# A helical minibinder against adenylyl-sulfate kinase

Target, adenylyl-sulfate kinase from Ekhidna sp.: MVISLIGLSGSGKSIVGRELVDRLRERYPNTVLLDGDELRATIAPDLGHTYEDRRESEARRSKLCKLLHNQGIHVVCAGLSNYPEWRNWCRENISHYFEVYLHVPLELLEKRDRKQIYDKARQGLLDNVVGINIPFVPPEHPDITIDNIGEISVDHLAKRILDALPTDYLSFS

Starting binder: GVSKEEIIERLERILSSAKSLAAKRAEKNEDDYIDFMLAAAAYTLLSDFKNGRMKPSPELEKAIDRIEKLVEELKKKQ

Predicted complex (target, then binder):
């Protein structure tokens, strides 16, 4: 199975993804987290952060999800996923694909802005920030939408995602 | 069965081989980036084993066998 966690920077993809993997590994030890930021040095060392670079990086990440799944590994992918063509490709090419939208309003992300990404983008100090310089294209038909807007525990969010999974998605046979 | 240390050694060899293939890339291959993907796969598994987040299992060993085979097949094309 591949679980794709989609959302803007600051939406909690990595922290929710880690919790999901930790829970899945209790029964399915062959489970990994693909964090787009952590993978960039290996999967996209030749790419920057332009629109086309991000599109190509998403293509590679999508194909890596399929590669790992074909080897009998469950994948939780924490990526921005701003390209409908690659979401559609995953849905068509990965047999057990589950799409999670972690929704946080942009205004709330800007207010928190712990890494000062959004503020620097508005000042012109960063280019190619999705949601500011590049339009965000949210998933049109996610399997589940999670509003991560407040004090909801990561544990509760992970449980909601796991409860929504089709039980046959965790079988490779 | 196979120890965690043996799996780490295998993954280190797989990662090193995939990185070497990626470094020898003379031109971009528009059809695939299999060398980068295999490096990323090995790196992901290796990191989790070294950090104590992942334990050996028969399913994982089979997955590592398949990944290793893909790297060896790619090396033959060099």
């Amino acid at each position: 199975m591949v679980i794709s966690l989609i959302g803007l920077s600051g939406s909690g993809k990595s922290i929710v993804g880690r919790e999901l993997v930790d829970r899945l590994r209790e029964r399915y030890p062959n489970t990994v987290l693909l964090d787009g930021d952590e993978l960039r040095a290996t999967i996209a060392p030749d790419l920057g952060h332009t629109y086309e670079d991000r599109r190509e990086s998403e293509a590679r990440r999508s194909k890596l999800c399929k590669l790992l799944h074909n080897q009998g590994i469950h994948v939780v992918c924490a990526g921005l996923s701003n390209y409908p063509e690659w979401r559609n490709w995953c849905r068509e090419n990965i047999s057990h694909y589950f799409e999670v939208y972690l929704h946080v309003p942009l205004e709330l992300l800007e207010k928190r802005d712990r890494k000062q990404i959004y503020d620097k983008a508005r000042q012109g100090l960063l280019d190619n920030v999705v949601g500011i310089n590049i339009p965000f294209v949210p998933p049109e038909h996610p399997d589940i939408t999670i509003d991560n807007i407040g004090e909801i525990s990561v544990d509760h969010l992970a449980k909601r995602i796991l409860d929504a999974l089709p039980t046959d998605y965790l079988s490779f046979s | 069965g196979v120890s965690k240390e043996e799996i780490i050694e295998r993954l280190e060899r797989i990662l090193s081989s995939a990185k070497s293939l990626a470094a020898k890339r003379a031109e971009k291959n528009e059809d695939d980036y299999i060398d980068f993907m295999l490096a990323a796969a090995a790196y992901t598994l290796l990191s989790d084993f070294k950090n104590g987040r992942m334990k050996p299992s028969p399913e994982l060993e089979k997955a590592i066998d398949r990944i290793e085979k893909l790297v060896e097949e790619l090396k033959k094309k060099q």

All structures and binding outcomes here are computed predictions, and none has been measured.

## Helix 2 and its neighbours

In the Met37→Leu + Thr44→Ile mutant, the predicted interaction with the target is preserved. Both positions lie on binder helix 2. Leu37 takes over methionine's contact with target Lys63 and Leu64, and Ile44 rests on target Val32 and Leu34, as threonine does. These largely nonpolar surfaces appear to accept either set of side chains. The starting design remains the template, the best design so far and the basis of the next mutant.

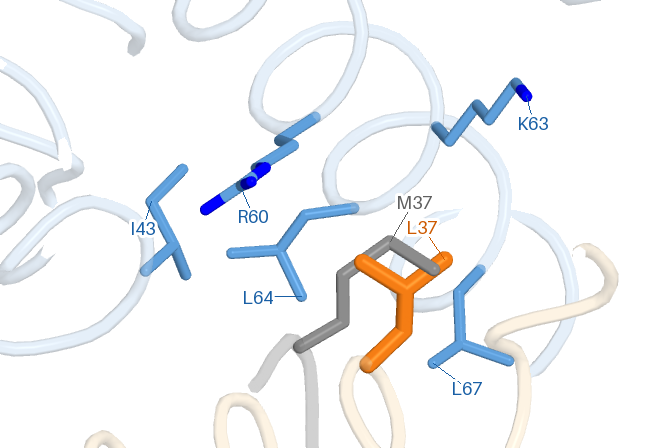
Met37→Leu near target Lys63 and Leu64, with the old side chain in gray, the new one in orange and target residues in blue. In every panel, a dashed line is a polar contact in that particular model; the text follows the consensus of the predictions, so the two can differ.

For Tyr33→Gln + Ala63→Asn, predicted affinity is sharply down. In the template, Tyr33 lies against target Arg60, while Ala63, on helix 3, meets target Gln71 and Ile73. The mutant has no reliable modelled pose, so the cost of losing the ring cannot be separated from that of placing an amide beside a hydrophobic residue.

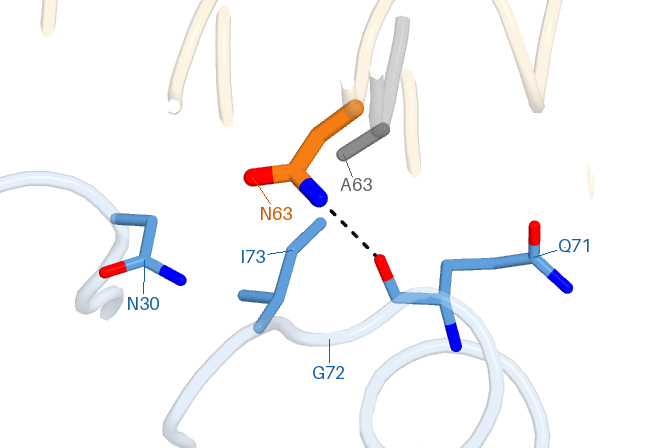
Ala63→Asn near target Gln71 and Ile73.

Think of Tyr43→Leu + Leu45→Ala + Ala63→Asp + Leu70→Lys as a large downgrade to predicted binding. The template's Tyr43 covers target Thr42, Leu70 grazes target Gln71, and Leu45 and Ala63 share target Ile73. No dependable complex emerges. Shrinking one partner of that isoleucine and charging the other plausibly spoils a nonpolar patch.

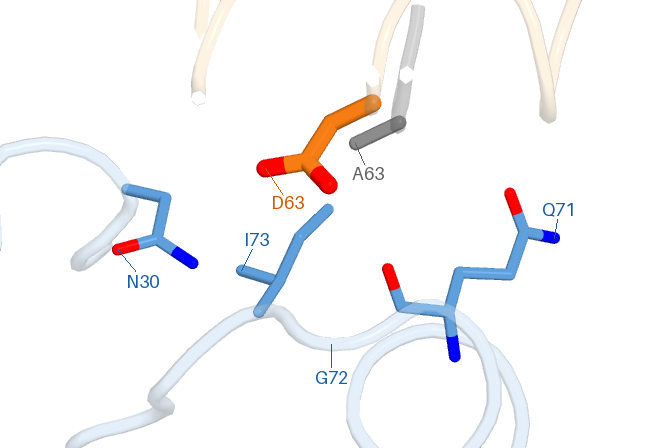
Ala63→Asp near target Gln71 and Ile73.

In the Phe36→Val + Ala41→Glu + Asp48→Glu + Met54→Phe mutant, the predicted interaction is greatly weakened, and its placement is uncertain. Valine lacks the reach of Phe36, which spans target Ile43, Pro45 and Arg60. Glu41 would bring charge near target Leu64 and Leu68. The mutations also lengthen the acid that pairs with target Arg25 and enlarge a lightly engaged loop residue, so several causes are possible.

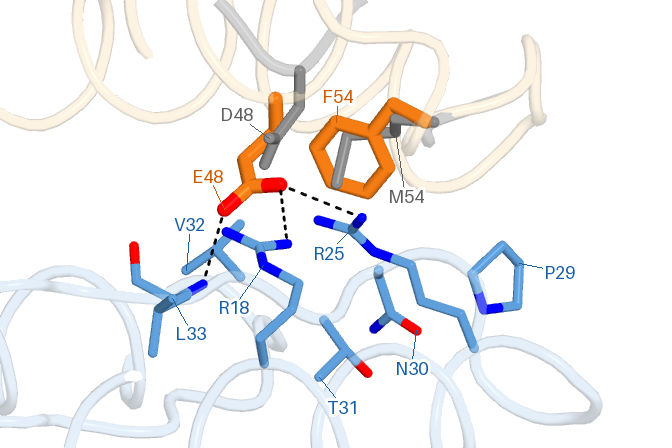
Met54→Phe + Asp48→Glu near target Arg18, Arg25, Pro29 and Val32.

## The loop beside target Arg18 and Arg25

With Lys28→Ile + Ala41→Leu + Arg53→Lys + Glu59→Pro, predicted affinity falls steeply. Ile28, on helix 1, removes a positive charge near target Arg60 but finds no stable partner. In the binder's loop, Lys53 remains an unfavorable like charge beside target Arg18. Leu41 reaches target Leu68 and Pro59 stays against target Asn30, yet binder Thr44 loses target Val32 and Leu34. The extra bulk at 41 may unsettle helix 2.

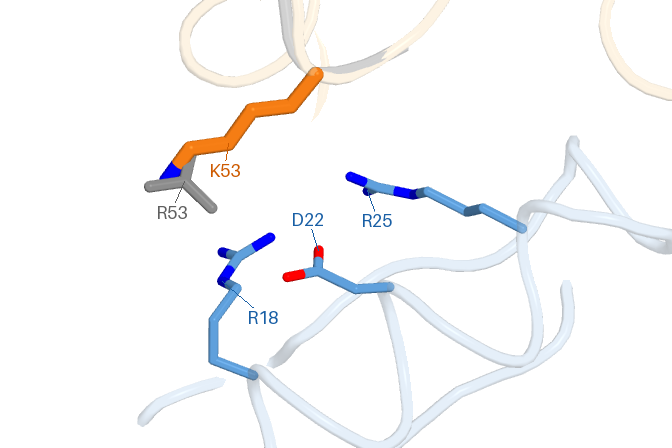
Arg53→Lys near target Arg18 and Arg25.

Leu38→Tyr + Ala41→Leu + Arg53→Ser + Arg66→Asn amounts to a major setback for predicted binding. Tyr38 and Leu41 make fuller contact with target Leu67 and Leu68, respectively. Ser53 removes the like charge, but gives up the hydrogen bond to target Arg25. The shorter Asn66 loses arginine's hydrogen bond to the backbone of target Gln71. The added nonpolar contact apparently cannot offset these losses.

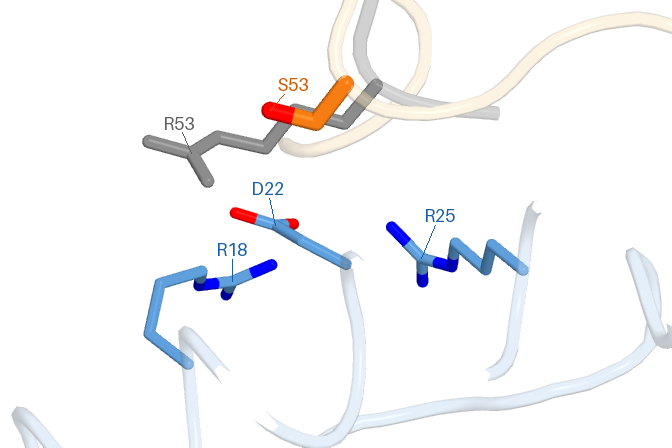
Arg53→Ser near target Arg18 and Arg25.

## The nonpolar face of helix 2 and its edges

In the Phe36→Met + Met37→Leu + Thr44→Arg + Ser57→Lys mutant, the modelled interaction is much weaker. Leu37 keeps its position's usual partners, and Lys57 stays on target Pro29. Met36, however, retains only target Ile43. Arg44 forms a salt bridge with target Glu38 but leaves target Leu34. A new ion pair seems poor compensation for putting charge on this hydrophobic surface, though its effect is not isolated.

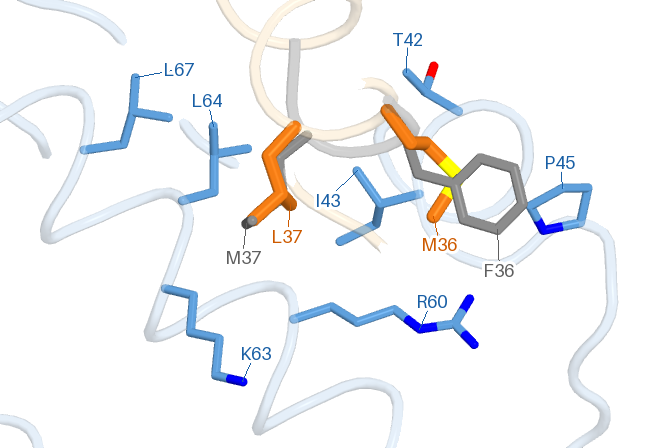
Phe36→Met + Met37→Leu near target Ile43, Arg60, Lys63 and Leu64.

For Phe36→Tyr + Met37→Asp + Ala41→Tyr + Met54→Asp, predicted affinity is far lower, with no trustworthy pose. Aspartate replaces the methionine covering target Leu64, and a large ring replaces the methyl group near target Leu68. Burial of charge and crowding are both plausible causes, although the added hydroxyl at 36 and the acid at 54 may contribute.

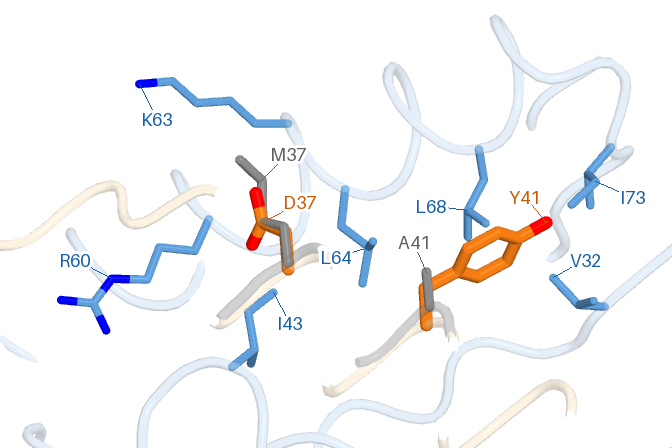
Met37→Asp + Ala41→Tyr near target Lys63, Leu64 and Leu68, with the mutant overlaid on the template's pose.

Think of Asp48→Ser + Ile67→Thr as a heavy loss in predicted binding. Ser48 reduces the salt bridge with target Arg25 to a hydrogen bond. Thr67, replacing a lightly engaged isoleucine on helix 3, gains a backbone hydrogen bond with target Gln71. Binder Tyr33 and Phe36 also lose target Arg60. The result suggests that the charge at 48 matters, though the mutations are not tested apart.

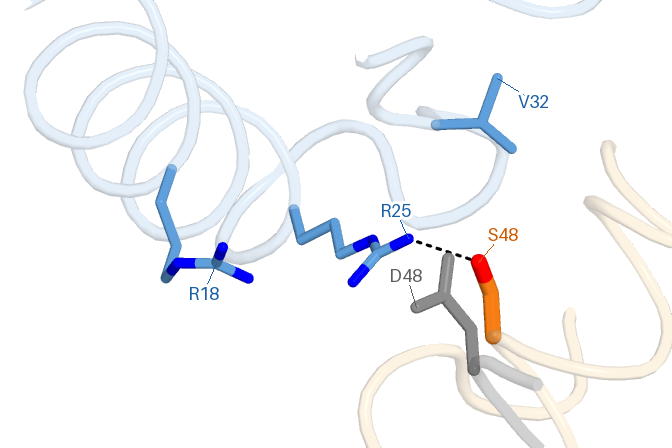
Asp48→Ser near target Arg18 and Arg25.

## Around target Lys63

In the Tyr33→Glu + Met37→Leu mutant, the predicted interaction is strengthened. Where tyrosine leans on target Arg60, Glu33 lies along target Lys63 and forms a salt bridge with it. Leu37 keeps target Lys63 and Leu64, while binder Ala40 and Ala41 settle against target Leu64 and Leu68. Since Leu37 makes little difference when paired with Ile44, the complementary charge is the likelier source of the gain. This mutant becomes the template.

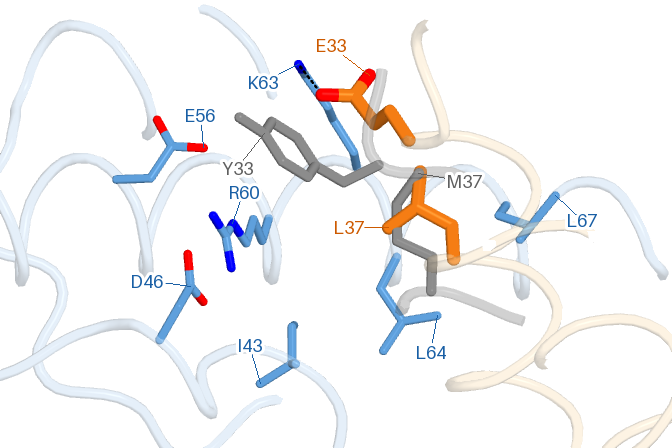
Met37→Leu + Tyr33→Glu near target Arg60, Lys63 and Leu64.

## Position 53 and the middle of helix 2

For Ala39→Val + Arg53→His, predicted affinity is down. Val39 loses alanine's light touch on target Thr42. His53 should ease repulsion from target Arg18 and Arg25, but it only brushes the latter and lacks the backbone hydrogen bond. Binder Leu38 and Leu60 also lose contacts. Removing the like charge without supplying an attraction does not appear to be enough here.

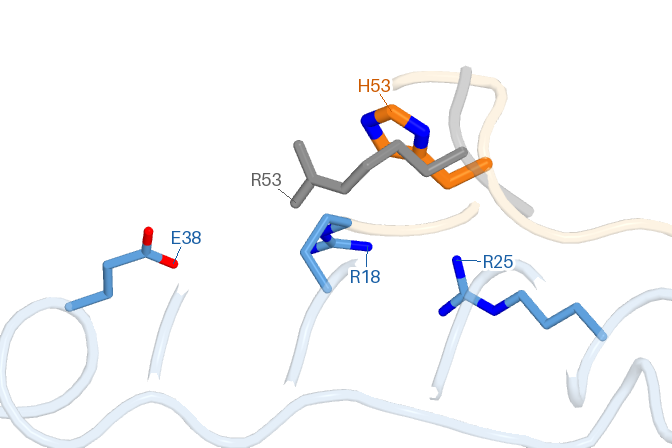
Arg53→His near target Arg18 and Arg25.

Think of Tyr43→Lys + Thr44→Ile + Arg53→Glu + Met54→Leu as an upgrade to predicted binding. Glu53 turns repulsion into salt bridges with target Arg18 and Arg25 while keeping the backbone hydrogen bond. Leu54 rests against target Arg25, Lys43 maintains contact with target Thr42, and Ile44 now spans target Leu34 and Leu64. The charge reversal is an attractive explanation, but credit belongs to the set. All four mutations are carried into the new template.

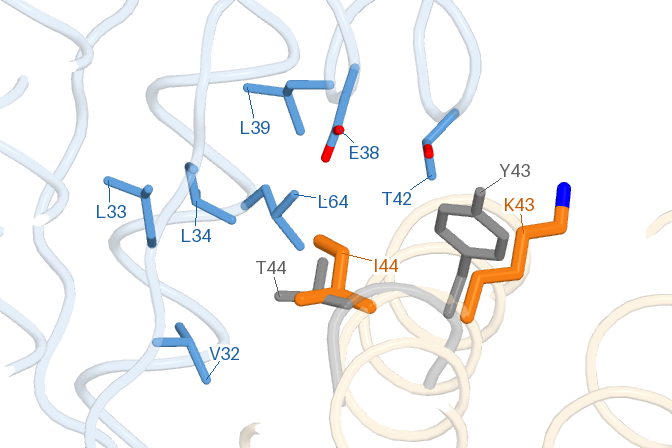
Thr44→Ile + Tyr43→Lys near target Leu34, Thr42 and Leu64.

In the Glu33→Ile + Leu38→Phe + Ala40→Leu + Leu45→Lys mutant, the predicted interaction is severely weakened, and no convincing complex forms. Ile33 cannot form the salt bridge with target Lys63. Larger side chains replace those meeting target Leu67 and Leu64, and a charged one replaces the leucine against target Ile73. Any of these could disrupt the fit.

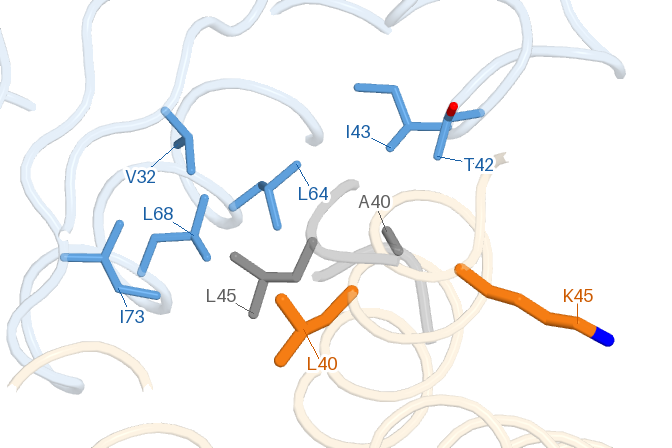
Ala40→Leu + Leu45→Lys near target Leu64 and Ile73, with the mutant overlaid on the template's pose.

## Helix 3 and the charged sites

With Glu33→Lys + Ala63→Val, predicted affinity drops markedly. Lys33 has no lasting contact, as might be expected when a positive charge replaces the acidic partner of target Lys63. Val63 still meets target Ile73, but binder Ala40, Leu54 and Ser57 lose contacts. The broken salt bridge is the more evident cause, although valine's branching may also suit helix 3 poorly.

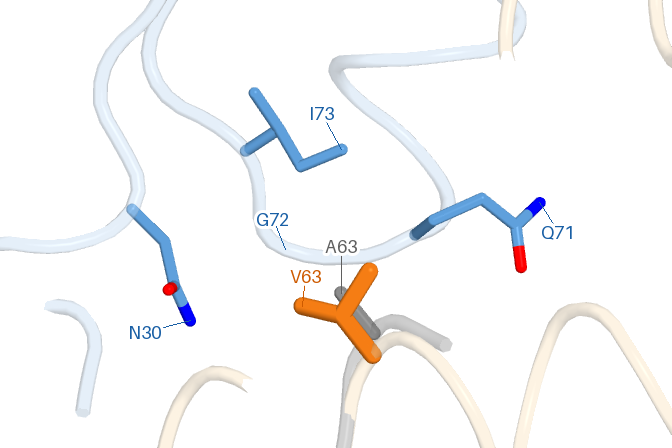
Ala63→Val near target Gln71 and Ile73.

Glu53→Asp + Ala63→Leu counts as a downgrade to predicted binding. Asp53 keeps the salt bridge with target Arg18 and the backbone hydrogen bond to target Arg25, but no longer pairs with that arginine's charge. The length of the acid therefore seems to matter. Leu63 adds target Asn30 to its contact with target Ile73, while binder Leu45 loses that isoleucine, perhaps through competition for space.

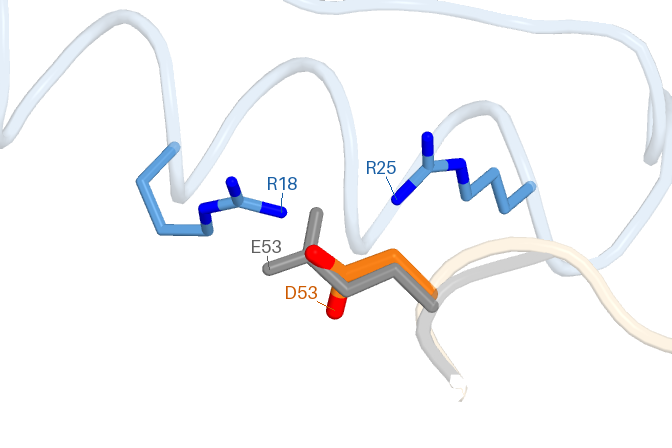
Glu53→Asp near target Arg18 and Arg25.

In the Ala41→Tyr + Glu53→Gln + Glu59→His + Leu60→Ser mutant, the predicted interaction is far weaker and the pose unresolved. Gln53 has glutamate's length without the charge that suits the target's arginines. Tyr41 again adds bulk near target Leu68, and the mutations at 59 and 60 replace the helix 3 residues that cover target Pro29 and Asn30. Their separate effects are unknown.

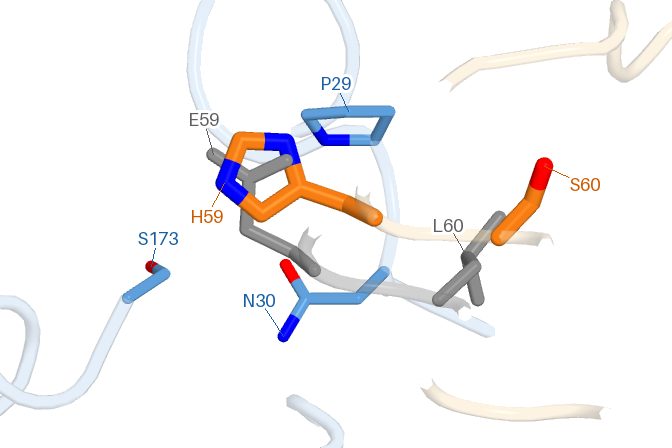
Glu59→His + Leu60→Ser near target Pro29 and Asn30.

## Around target Leu64 and Leu67

For Leu38→Lys + Ala41→Val, predicted affinity is sharply down. Leu38 in the template lies on target Leu67, with Ala41 close by, but neither replacement holds a steady contact. Binder Phe36 moves from target Ile43 to Lys63 and Leu64, and Glu33 loses its salt bridge. Helix 2 seems to reseat itself, possibly to keep the new charge away from the target's leucines.

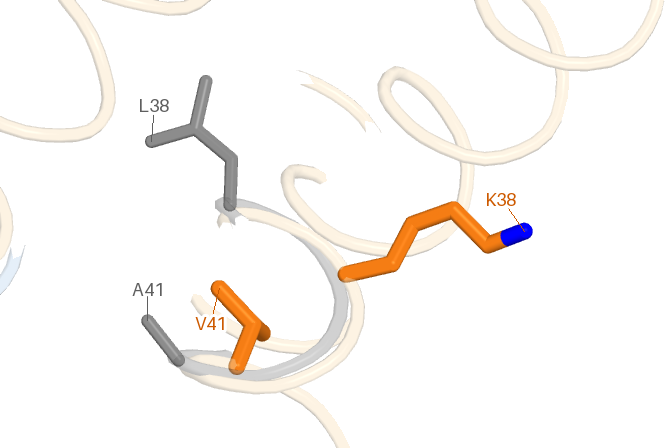
Ala41→Val + Leu38→Lys, with the template overlaid on the mutant's pose and no target residue near enough to draw.

Think of Leu37→Lys + Leu38→Met + Glu59→Asp + Leu60→Phe as a large downgrade to predicted binding. Lys37 still touches target Lys63 but loses target Leu64, and Met38 only skims target Leu67. On helix 3, Asp59 and Phe60 both lose target Pro29, and Asp59 keeps little contact with target Asn30. Thinner nonpolar contact on both helices probably explains the loss.

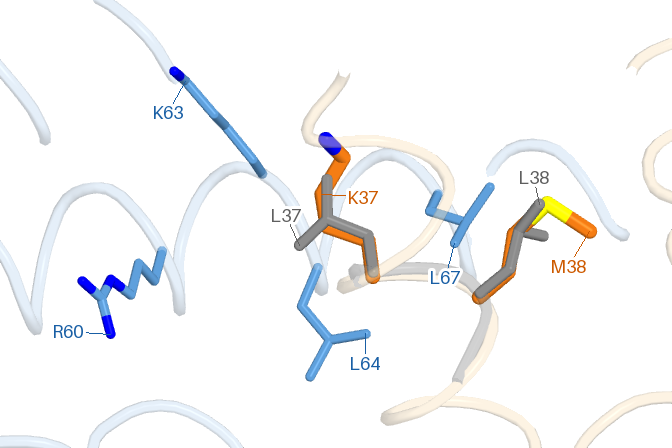
Leu37→Lys + Leu38→Met near target Lys63, Leu64 and Leu67.

## The whole interface

The best design carries Tyr33→Glu + Met37→Leu + Tyr43→Lys + Thr44→Ile + Arg53→Glu + Met54→Leu. Its predicted binding is far better than that of the starting design, and its interface is modelled with confidence.

Final binder: GVSKEEIIERLERILSSAKSLAAKRAEKNEDDEIDFLLAAAAKILLSDFKNGELKPSPELEKAIDRIEKLVEELKKKQ

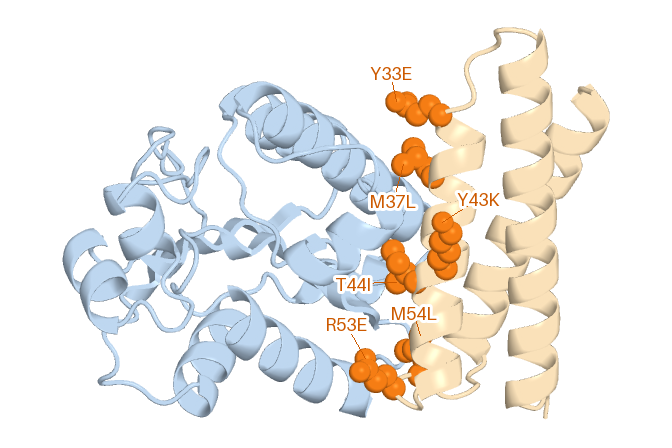
The final complex, with the target in pale blue, the binder in pale orange and side chains that differ from the start as orange spheres.

The predictions favor a nonpolar face on helix 2, bordered by acids. On that face, binder Phe36 meets target Ile43, while Leu37, Ala40 and Ile44 gather around target Leu64. Binder Ile44 also reaches target Leu34, Leu38 covers target Leu67, and Leu45 covers target Ile73. At the borders, the favored arrangement is Glu33 for target Lys63, Asp48 for target Arg25, and Glu53 long enough to pair with both target Arg18 and Arg25.

On helix 3, the predictions favor keeping Glu59 and Leu60 over target Pro29 and Asn30, a small Ala63 beside target Ile73, and Arg66 within hydrogen-bonding reach of the backbone of target Gln71.

They disfavor charge on the nonpolar face, positive or neutral replacements for the paired acids, and side chains larger than alanine at binder positions 41 and 63. These preferences come from combined mutations, so each is an inference. Across the mutants, a new contact does little for predicted binding when established ones are lost along the way.